Target, a bacterial mechanosensitive ion channel family protein: MHIIPNGRVQVVTNKTRGAMRALVKVSIAYEENIDDAIRVLEKVCKEIKSSNDNILDGPTILGVTDLGDFDVSISIVAKTKPMEQWAVEREIRKKVKEAFDRENIEIPYPKRVIFGGKEQ

Starting design, a 92-residue minibinder: GSSSSSKSERILRKFKMMIKIFRQILRTHNRQIKNFIENNEKKMEKKKDKEKKKEEEEEEEEEEETLEEMIESFYKIERKFPKMMKRILRKA

This is the structural model for those sequences.
């Protein structure tokens, strides 16, 4: 019934824009240097931003966002085109893994598996 | 050497490790916030074309939201750190 045949209708439909949020949590062992890990992550974020047109903003490193039993969690966020957030998350995780492997930064495994054996 | 001495050494090591991690978190958050602010200032210098008043307001709102999220994540860690410390000390 209400017909709004104006270009201004775009403003209403564009308030959310359909932009989505990619969120990746990266784990490192407590023994790792957090500053070094973040520097590596900064480089990864720059590379992804320059190569992925589906990223509208970021990727931005929020910082350490959780302290777990086995790990320190660092969060990375990006704004993406609609429906692209999961592909962007997968690319971030892949590039981070590759970079951490090159830099010998260890992503910890749950100690529950190791705890079953005798480990000190 | 008694068993209480050995337990005390483990507790002290864990405490020192957690303090070191907390200090590192403070330094990295300060650097991340500073870099975010500096990068946004550089973007605005590049966008000094006449036509961008409305886009500028939307970008400023999004940038403020991101900055608030960075600050909020630091406050979350600050709240969690004493609880994590208590857990580690009880288990030691």
């Amino acid at each position: 019934m209400h017909i709004i045949p104006n270009g201004r209708v775009q403003v209403v439909t564009n308030k959310t824009r359909g932009a989505m949020r990619a969120l990746v949590k990266v784990s490192i062992a407590y023994e790792e240097n957090i500053d070094d890990a973040i520097r590596v992550l900064e480089k990864v974020c720059k590379e992804i931003k320059s190569s992925n047109d589906n990223i509208l903003d970021g990727p931005t490193i929020l910082g350490v966002t959780d302290l777990g039993d086995f790990d320190v969690s660092i969060s990375i966020v990006a704004k993406t085109k609609p429906m692209e957030q999961w592909a962007v998350e997968r690319e971030i995780r892949k590039k981070v893994k590759e970079a951490f492997d090159r830099e010998n930064i260890e992503i910890p495994y749950p100690k529950r598996v190791i705890f079953g054996g005798k480990e000190q | 050497g008694s068993s209480s001495s050995s337990k005390s050494e483990r507790i002290l090591r864990k405490f020192k490790m957690m303090i070191k991690i907390f200090r590192q978190i403070l330094r990295t958050h300060n650097r991340q916030i500073k870099n975010f602010i500096e990068n946004n200032e550089k973007k605005m210098e590049k966008k000094k074309d006449k036509e961008k008043k409305k886009e500028e307001e939307e970008e400023e709102e999004e940038e403020e939201e991101t900055l608030e999220e960075m600050i909020e994540s630091f406050y979350k860690i600050e709240r969690k750190f004493p609880k994590m410390m208590k857990r580690i000390l009880r288990k030691a």

The site spans a target helix bearing Ile34, Asp35, Ile38 and Glu42, a mostly extended stretch from Thr60 to Leu67, and nearby loop residues such as Tyr30 and Asp57. The binder lays two helices across it. All structures and binding outcomes here come from computer prediction rather than measurement. Each trial is compared with the baseline, the best design up to that point.

## Trial 1

Phe36→Leu/Glu69→Val ranks worse, and the complex has no reliable pose. In the baseline, binder Phe36 rests on target Thr60, while binder Glu69 forms a salt bridge with target Arg21 and touches Leu62. Both replacements shorten the side chain and may leave gaps, but their effects cannot be separated.

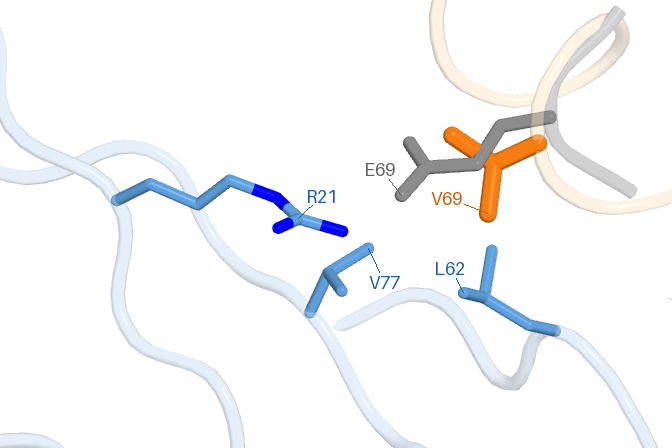
Glu69→Val overlaid on the baseline pose near target Arg21, Leu62 and Val77, with the old side chain gray, the new one orange and target residues blue. Throughout, dashed lines are the polar contacts of just the one model drawn; some don't hold up in repeat predictions, and the text doesn't count them.

## Trial 2

Ile21→Pro/Ile25→Leu/Phe36→Tyr also ranks worse, with an uncertain placement. The original binder residues, all on helix 1, contact target Tyr30, Ile34 and Val64, and Thr60, respectively. Proline disrupts helical hydrogen bonding, making it a plausible but unproven cause.

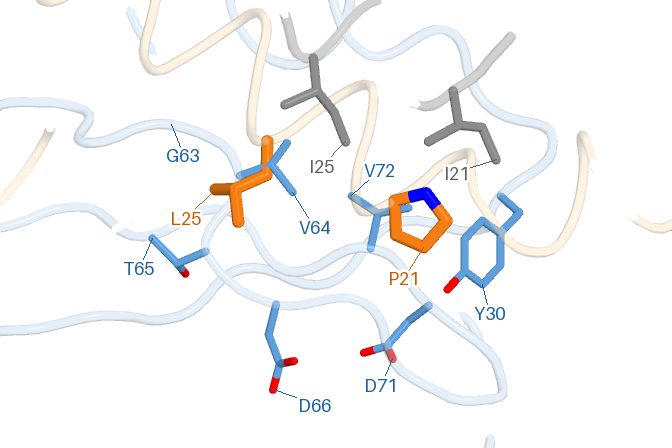
Ile25→Leu/Ile21→Pro overlaid on the baseline pose near target Tyr30 and Gly63 through Asp66.

## Trial 3

With Gln32→Leu, predicted binding is far stronger. The glutamine on binder helix 1 only grazes target Ile38, Glu42 and Ile61, whereas leucine packs against both isoleucines. Covering this hydrophobic patch with a nonpolar side chain likely outweighs the loss of binder Gln24's hydrogen bond to target Asn33 and binder Arg27's salt bridge to target Asp35. Binder Ser73 also gains a hydrogen bond to the backbone of target Leu62. Leu32 joins the baseline.

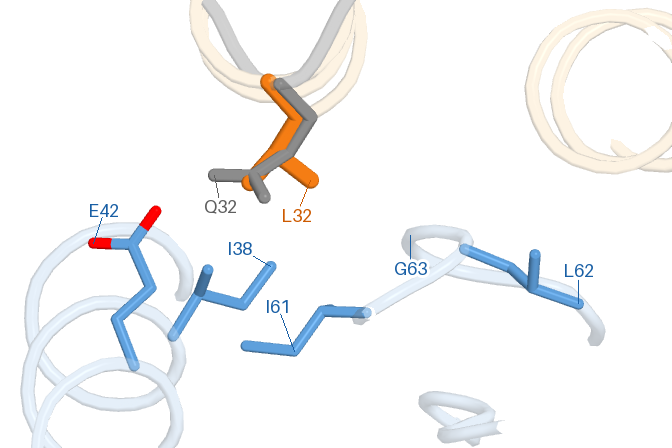
Gln32→Leu beside target Ile38, Glu42 and Ile61.

## Trial 4

His29→Met/Glu65→Val/Ile77→Gln ranks far worse and yields no dependable pose. Methionine cannot reproduce binder His29's hydrogen bond to the backbone of target Val64, and valine cannot keep binder Glu65's salt bridge to target Lys79. Glutamine puts a polar group where binder Ile77 lies along target Val64 through Leu67. Any of these could contribute.

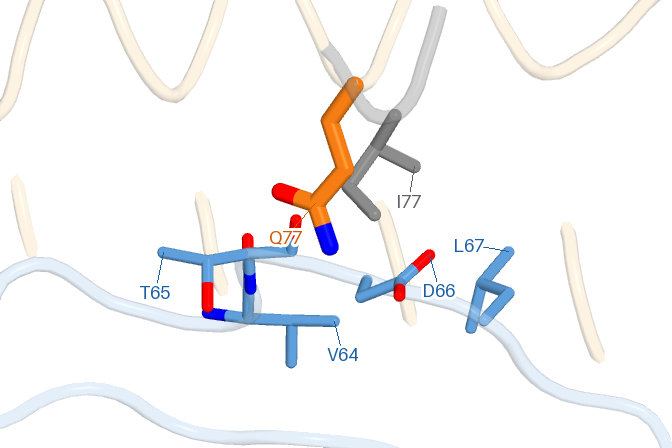
Ile77→Gln overlaid on the baseline pose beside target Val64 through Leu67.

## Trial 5

Predicted binding is weaker with Phe36→His. The phenyl ring on binder helix 1 sits against target Thr60, which the smaller, more polar histidine hardly reaches. This isolated replacement suggests that the ring's coverage of Thr60 is useful.

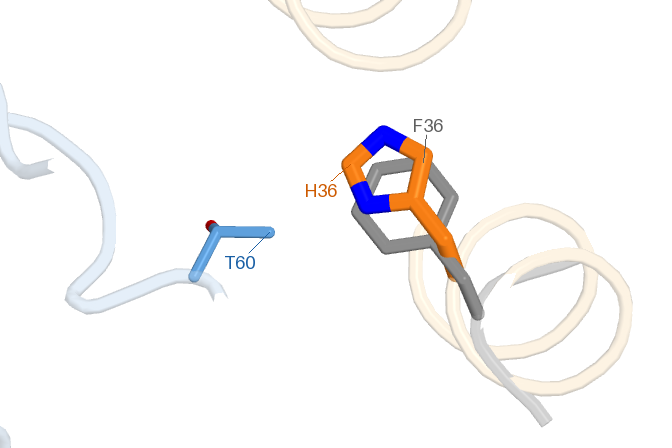
Phe36→His beside target Thr60.

## Trial 6

Ile25→Gly/Leu32→Val/Met84→Ser ranks far worse, leaving the binding mode unresolved. All three shrink hydrophobic side chains: binder Ile25 covers target Ile34, Val64 and Leu67; binder Leu32 covers target Ile38 and Ile61; and binder Met84 covers target Tyr30 and Leu67. The combined loss of packing is a likely explanation.

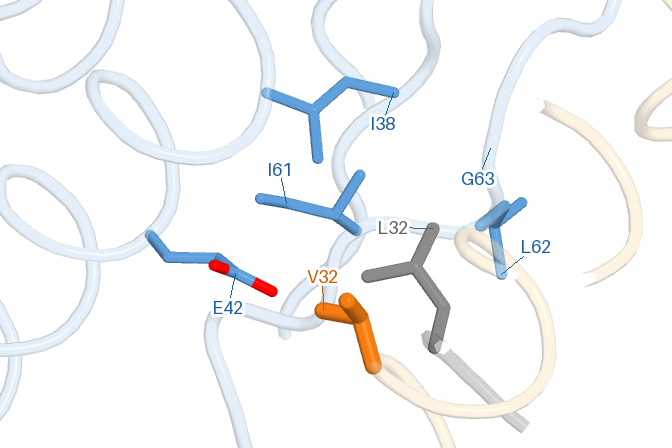
Leu32→Val overlaid on the baseline pose near target Ile38 and Ile61.

## Trial 7

Thr66→Glu/Glu69→Gly makes predicted binding far weaker. On binder helix 2, position 66 trades contact with target Thr60 for a negative charge near target Asp57. Gly69 loses the salt bridge to target Arg21 and most of the contact with Leu62, and binder Phe36 leaves target Thr60. Repulsion, lost packing and glycine's flexibility may all play a part.

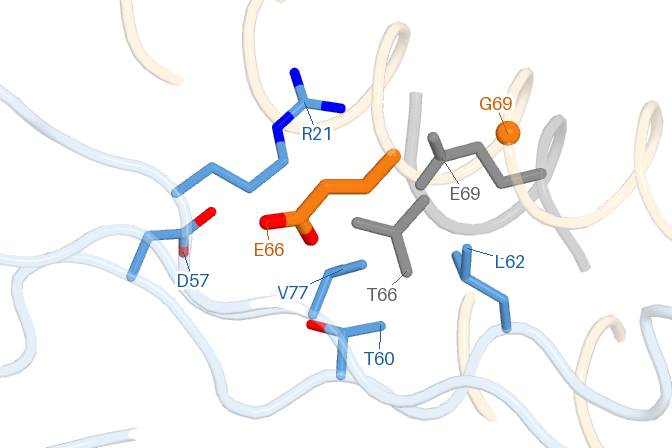
Thr66→Glu/Glu69→Gly near target Arg21, Asp57, Thr60 and Leu62.

## Trial 8

Ile21→Phe/Ile77→Tyr ranks far worse. Binder Phe21 extends the original contact with target Tyr30 to Ile34 and Leu67. Binder Tyr77 keeps target Val64 and Leu67 and hydrogen-bonds to the backbone of Asp66, but neither it nor binder Ser73 now packs against target Thr65. These contacts do not readily explain so large a drop, though the two rings may crowd the site.

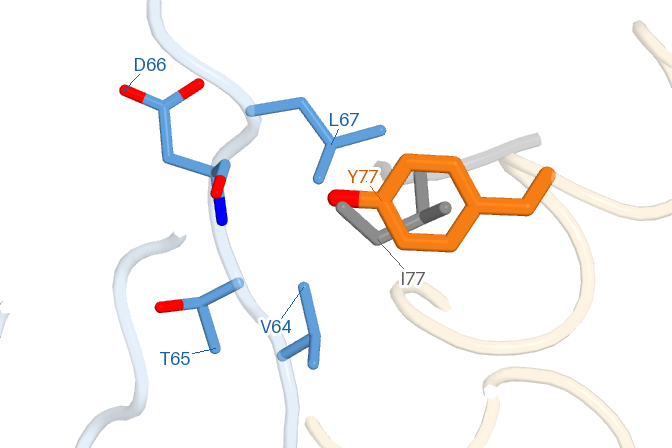
Ile77→Tyr beside target Val64 through Leu67.

## Trial 9

Arg31→Glu weakens predicted binding. The arginine on binder helix 1 forms salt bridges with target Asp35 and Glu42, despite lying near target Arg39. Glutamate holds no lasting contact, probably because the two acidic residues repel it.

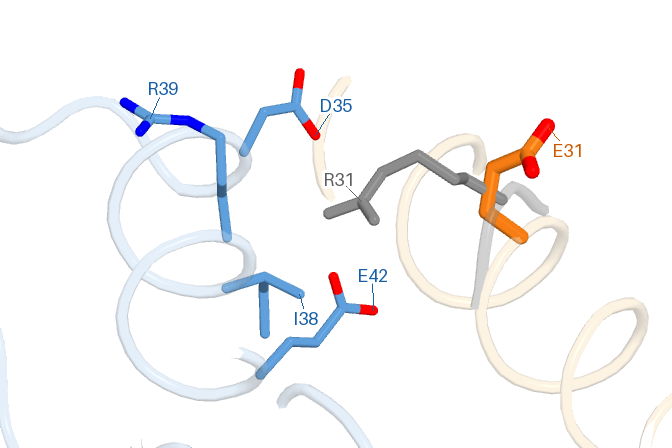
Arg31→Glu facing target Asp35, Ile38, Arg39 and Glu42.

## Trial 10

Lys20→Arg/Ile21→Ala/Glu69→Met ranks better. Binder Arg20 brushes target Tyr30 and Glu31, where lysine had no stable contact, and binder Ala21 loosens its hold on Tyr30 while binder Met17 settles against both residues. Binder Met69 keeps target Leu62, and binder Glu65 takes over the salt bridge to target Arg21. A long nonpolar side chain plausibly suits Leu62, but no replacement can take sole credit. All three enter the baseline.

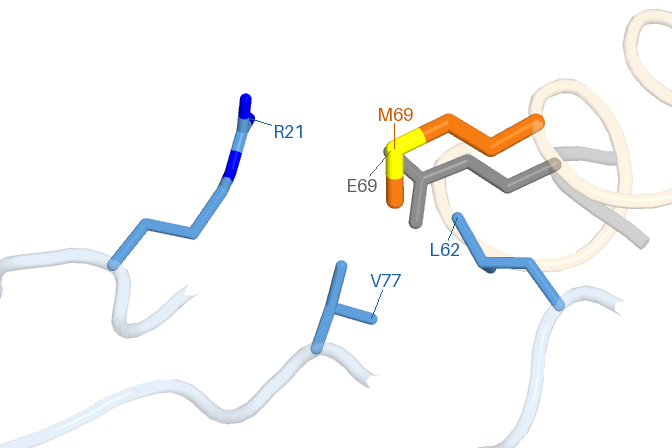
Glu69→Met near target Arg21, Leu62 and Val77.

## Trial 11

Met84→Ile/Lys91→Glu leaves predicted binding about the same. Binder Ile84 retains target Leu67 but not Gly68, and binder Glu91 gives up lysine's salt bridge to target Asp69. This end of helix 2 appears tolerant. Neither replacement is kept.

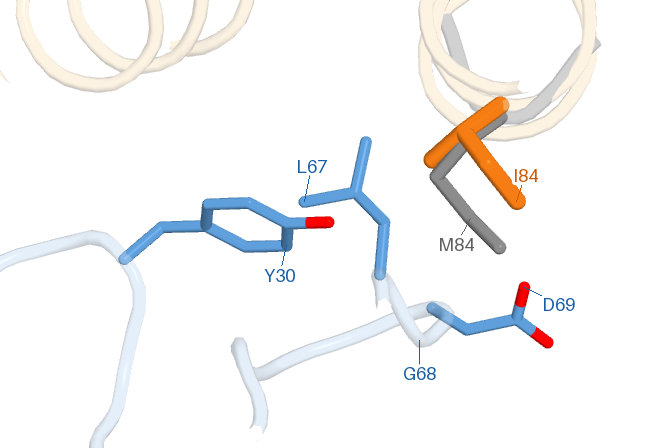
Met84→Ile near target Tyr30, Leu67, Gly68 and Asp69, with the old binder overlaid on the new pose.

## Trial 12

Ile25→Trp/Leu32→Val/Lys76→Tyr ranks far worse, and the binder cannot be placed with confidence. Tryptophan may be too bulky for binder Ile25's place against target Ile34 and Val64, and valine may fall short of target Ile38. Binder Lys76 only skims target Thr65 in the baseline. The cause is not isolated.

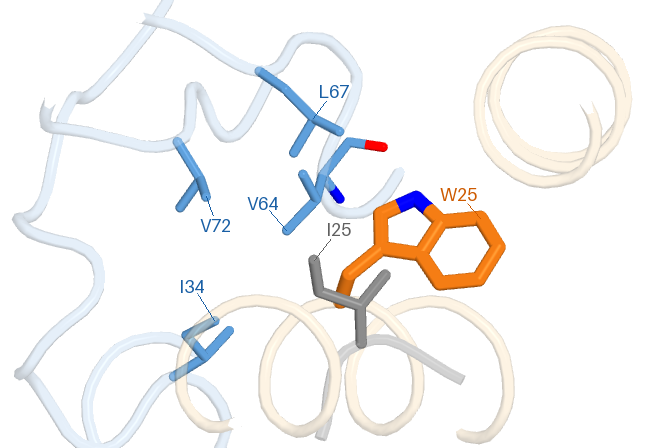
Ile25→Trp overlaid on the baseline pose among target Ile34, Val64, Leu67 and Val72.

## Trial 13

Ile77→Ala gives weaker predicted binding. Isoleucine on binder helix 2 spans target Val64 through Leu67, while alanine makes only faint contact with Val64 and Leu67. New packing by binder Ser73 and Lys80 does not compensate. With the glutamine and tyrosine variants, this suggests a preference for a medium-sized aliphatic side chain.

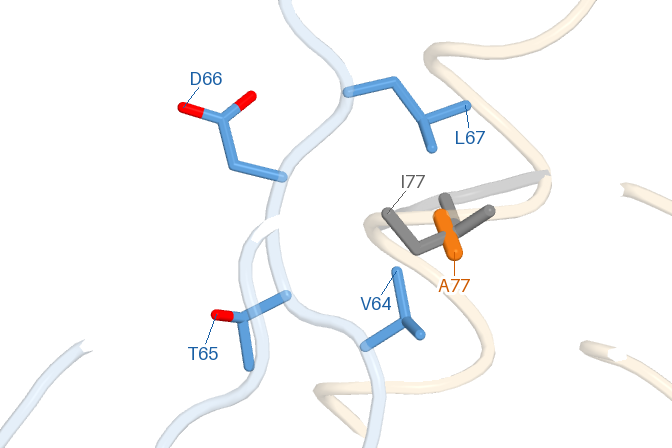
Ile77→Ala beside target Val64 through Leu67.

## Trial 14

Arg20→Ser ranks about level with the baseline. Serine loses the binder arginine's light contact with target Tyr30 and Glu31 at no clear cost, so Arg20 probably contributes little to the gain in trial 10. The baseline keeps arginine.

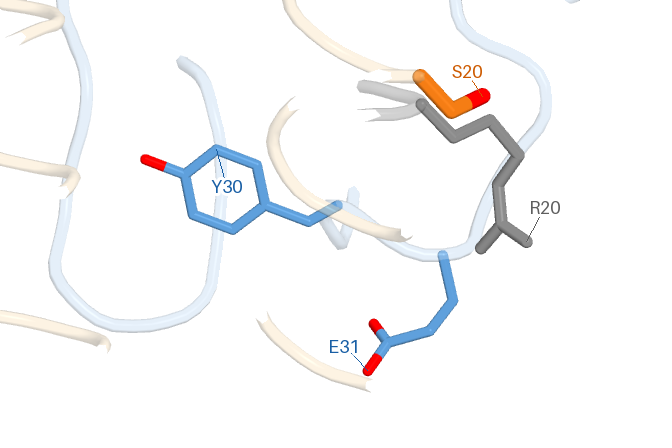
Arg20→Ser near target Tyr30 and Glu31.

## Trial 15

Leu32→Ile/Glu62→Leu/Phe81→Met ranks worse. Binder Ile32 still meets target Ile38, and binder Leu62 exchanges a salt bridge with target Lys79 for contact with Thr16 and Asp57. Binder Met81 scarcely reaches target Leu67, which phenylalanine covered, and binder Met84, Ile88 and Lys91 each lose a contact. Loosening at this end of helix 2 may be responsible, though the other replacements could matter too.

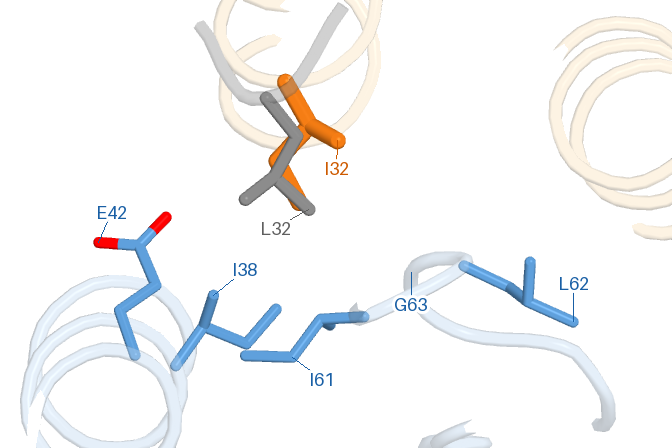
Leu32→Ile near target Ile38, Glu42 and Ile61.

## Trial 16

Predicted binding is far weaker for Leu32→Arg/Ile88→Leu. Binder Arg32 gains a salt bridge to target Glu42 and both packing and a backbone hydrogen bond at Ile61, but abandons Ile38. Binder Arg31 loses its own bridge to Glu42, and binder position 88 no longer contacts target Tyr30. The new polar contacts seem a poor exchange for hydrophobic packing.

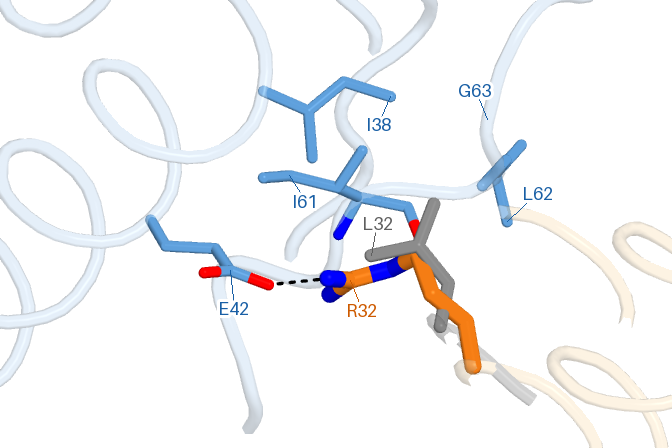
Leu32→Arg among target Ile38, Glu42 and Ile61.

## Trial 17

Ile25→Ser ranks worse. The binder's serine keeps target Val64 but loses Ile34, and binder His29, Phe81 and Ile88 lose packing as well. Ile25 therefore seems to help seat both helices. The earlier leucine, glycine and tryptophan variants are consistent with a demanding fit, although each carries other replacements.

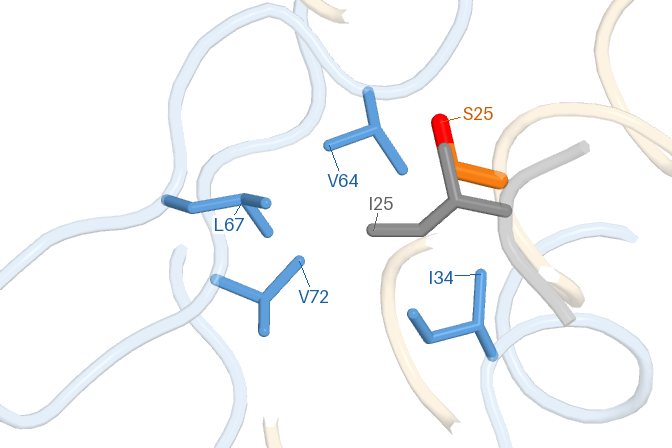
Ile25→Ser among target Ile34, Val64, Leu67 and Val72.

## Trial 18

Arg31→Tyr/Glu62→Trp strengthens predicted binding. Binder Tyr31 gives up arginine's salt bridges but lies against target Glu42 and hydrogen-bonds to it, with no positive charge near target Arg39. Binder Trp62 removes an acid from beside target Asp57 and, in place of the Lys79 salt bridge, spreads over target Arg21, Asp57, Ala78 and Lys79. Binder Arg27 regains its bridge to target Asp35. Broader packing and less repulsion may explain the gain, which belongs to the pair. Both are kept.

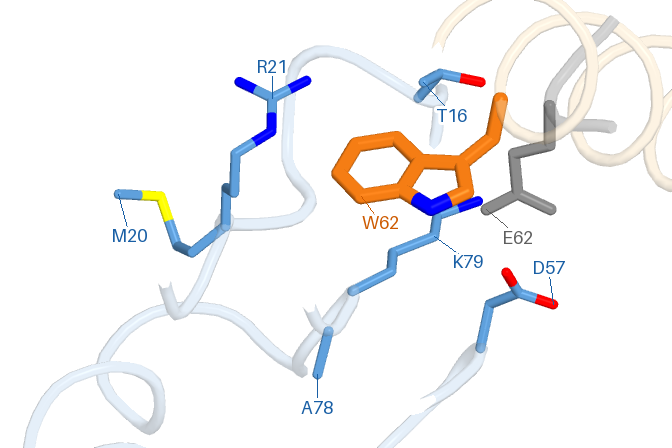
Glu62→Trp among target Arg21, Asp57, Ala78 and Lys79.

## The resulting design

The best design overall comes from trial 18: GSSSSSKSERILRKFKMMIRAFRQILRTHNYLIKNFIENNEKKMEKKKDKEKKKEEEEEEEWEEETLEMMIESFYKIERKFPKMMKRILRKA

It differs from the start by Lys20→Arg/Ile21→Ala/Arg31→Tyr/Gln32→Leu/Glu62→Trp/Glu69→Met, ranks far better, and has a confidently predicted interface.

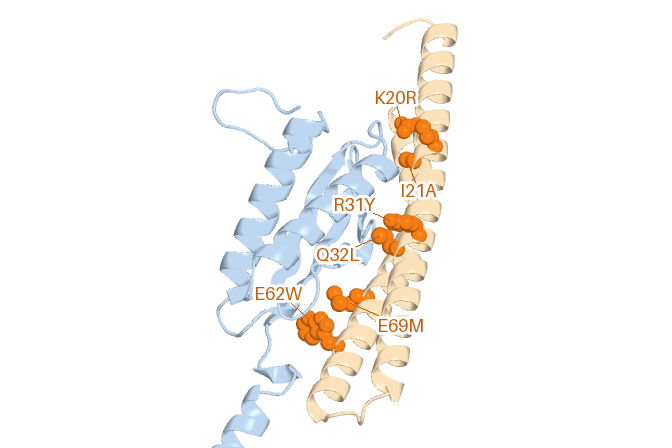
The final complex, with the target pale blue, the binder pale orange and side chains that differ from the start as orange spheres.

## What the target wants

The predictions favor well-fitted hydrophobic side chains at the center of the site. Single replacements support four binder positions: Leu32 on target Ile38 and Ile61, Ile25 on target Ile34 and Val64, Ile77 along target Val64 through Leu67, and Phe36 on target Thr60.

Combined replacements give less direct support for a long side chain such as methionine at binder position 69 against target Leu62, a broad ring at 62 near target Arg21 and Lys79, and tyrosine at 31 beside target Glu42. Binder His29, with its bond to the target backbone, and Phe81, on target Leu67, are prudent to keep. Binder positions 20 and 91 look forgiving, and 84 appears to accept another hydrophobic residue.

The predictions argue against small or polar residues at the central positions, and against an acid at binder position 31. More tentatively, they disfavor large rings at 25 or 77, an acid at 66 near target Asp57, and proline or glycine within the binding helices. Extra hydrogen bonds and salt bridges do not reliably improve a design when they cost hydrophobic packing.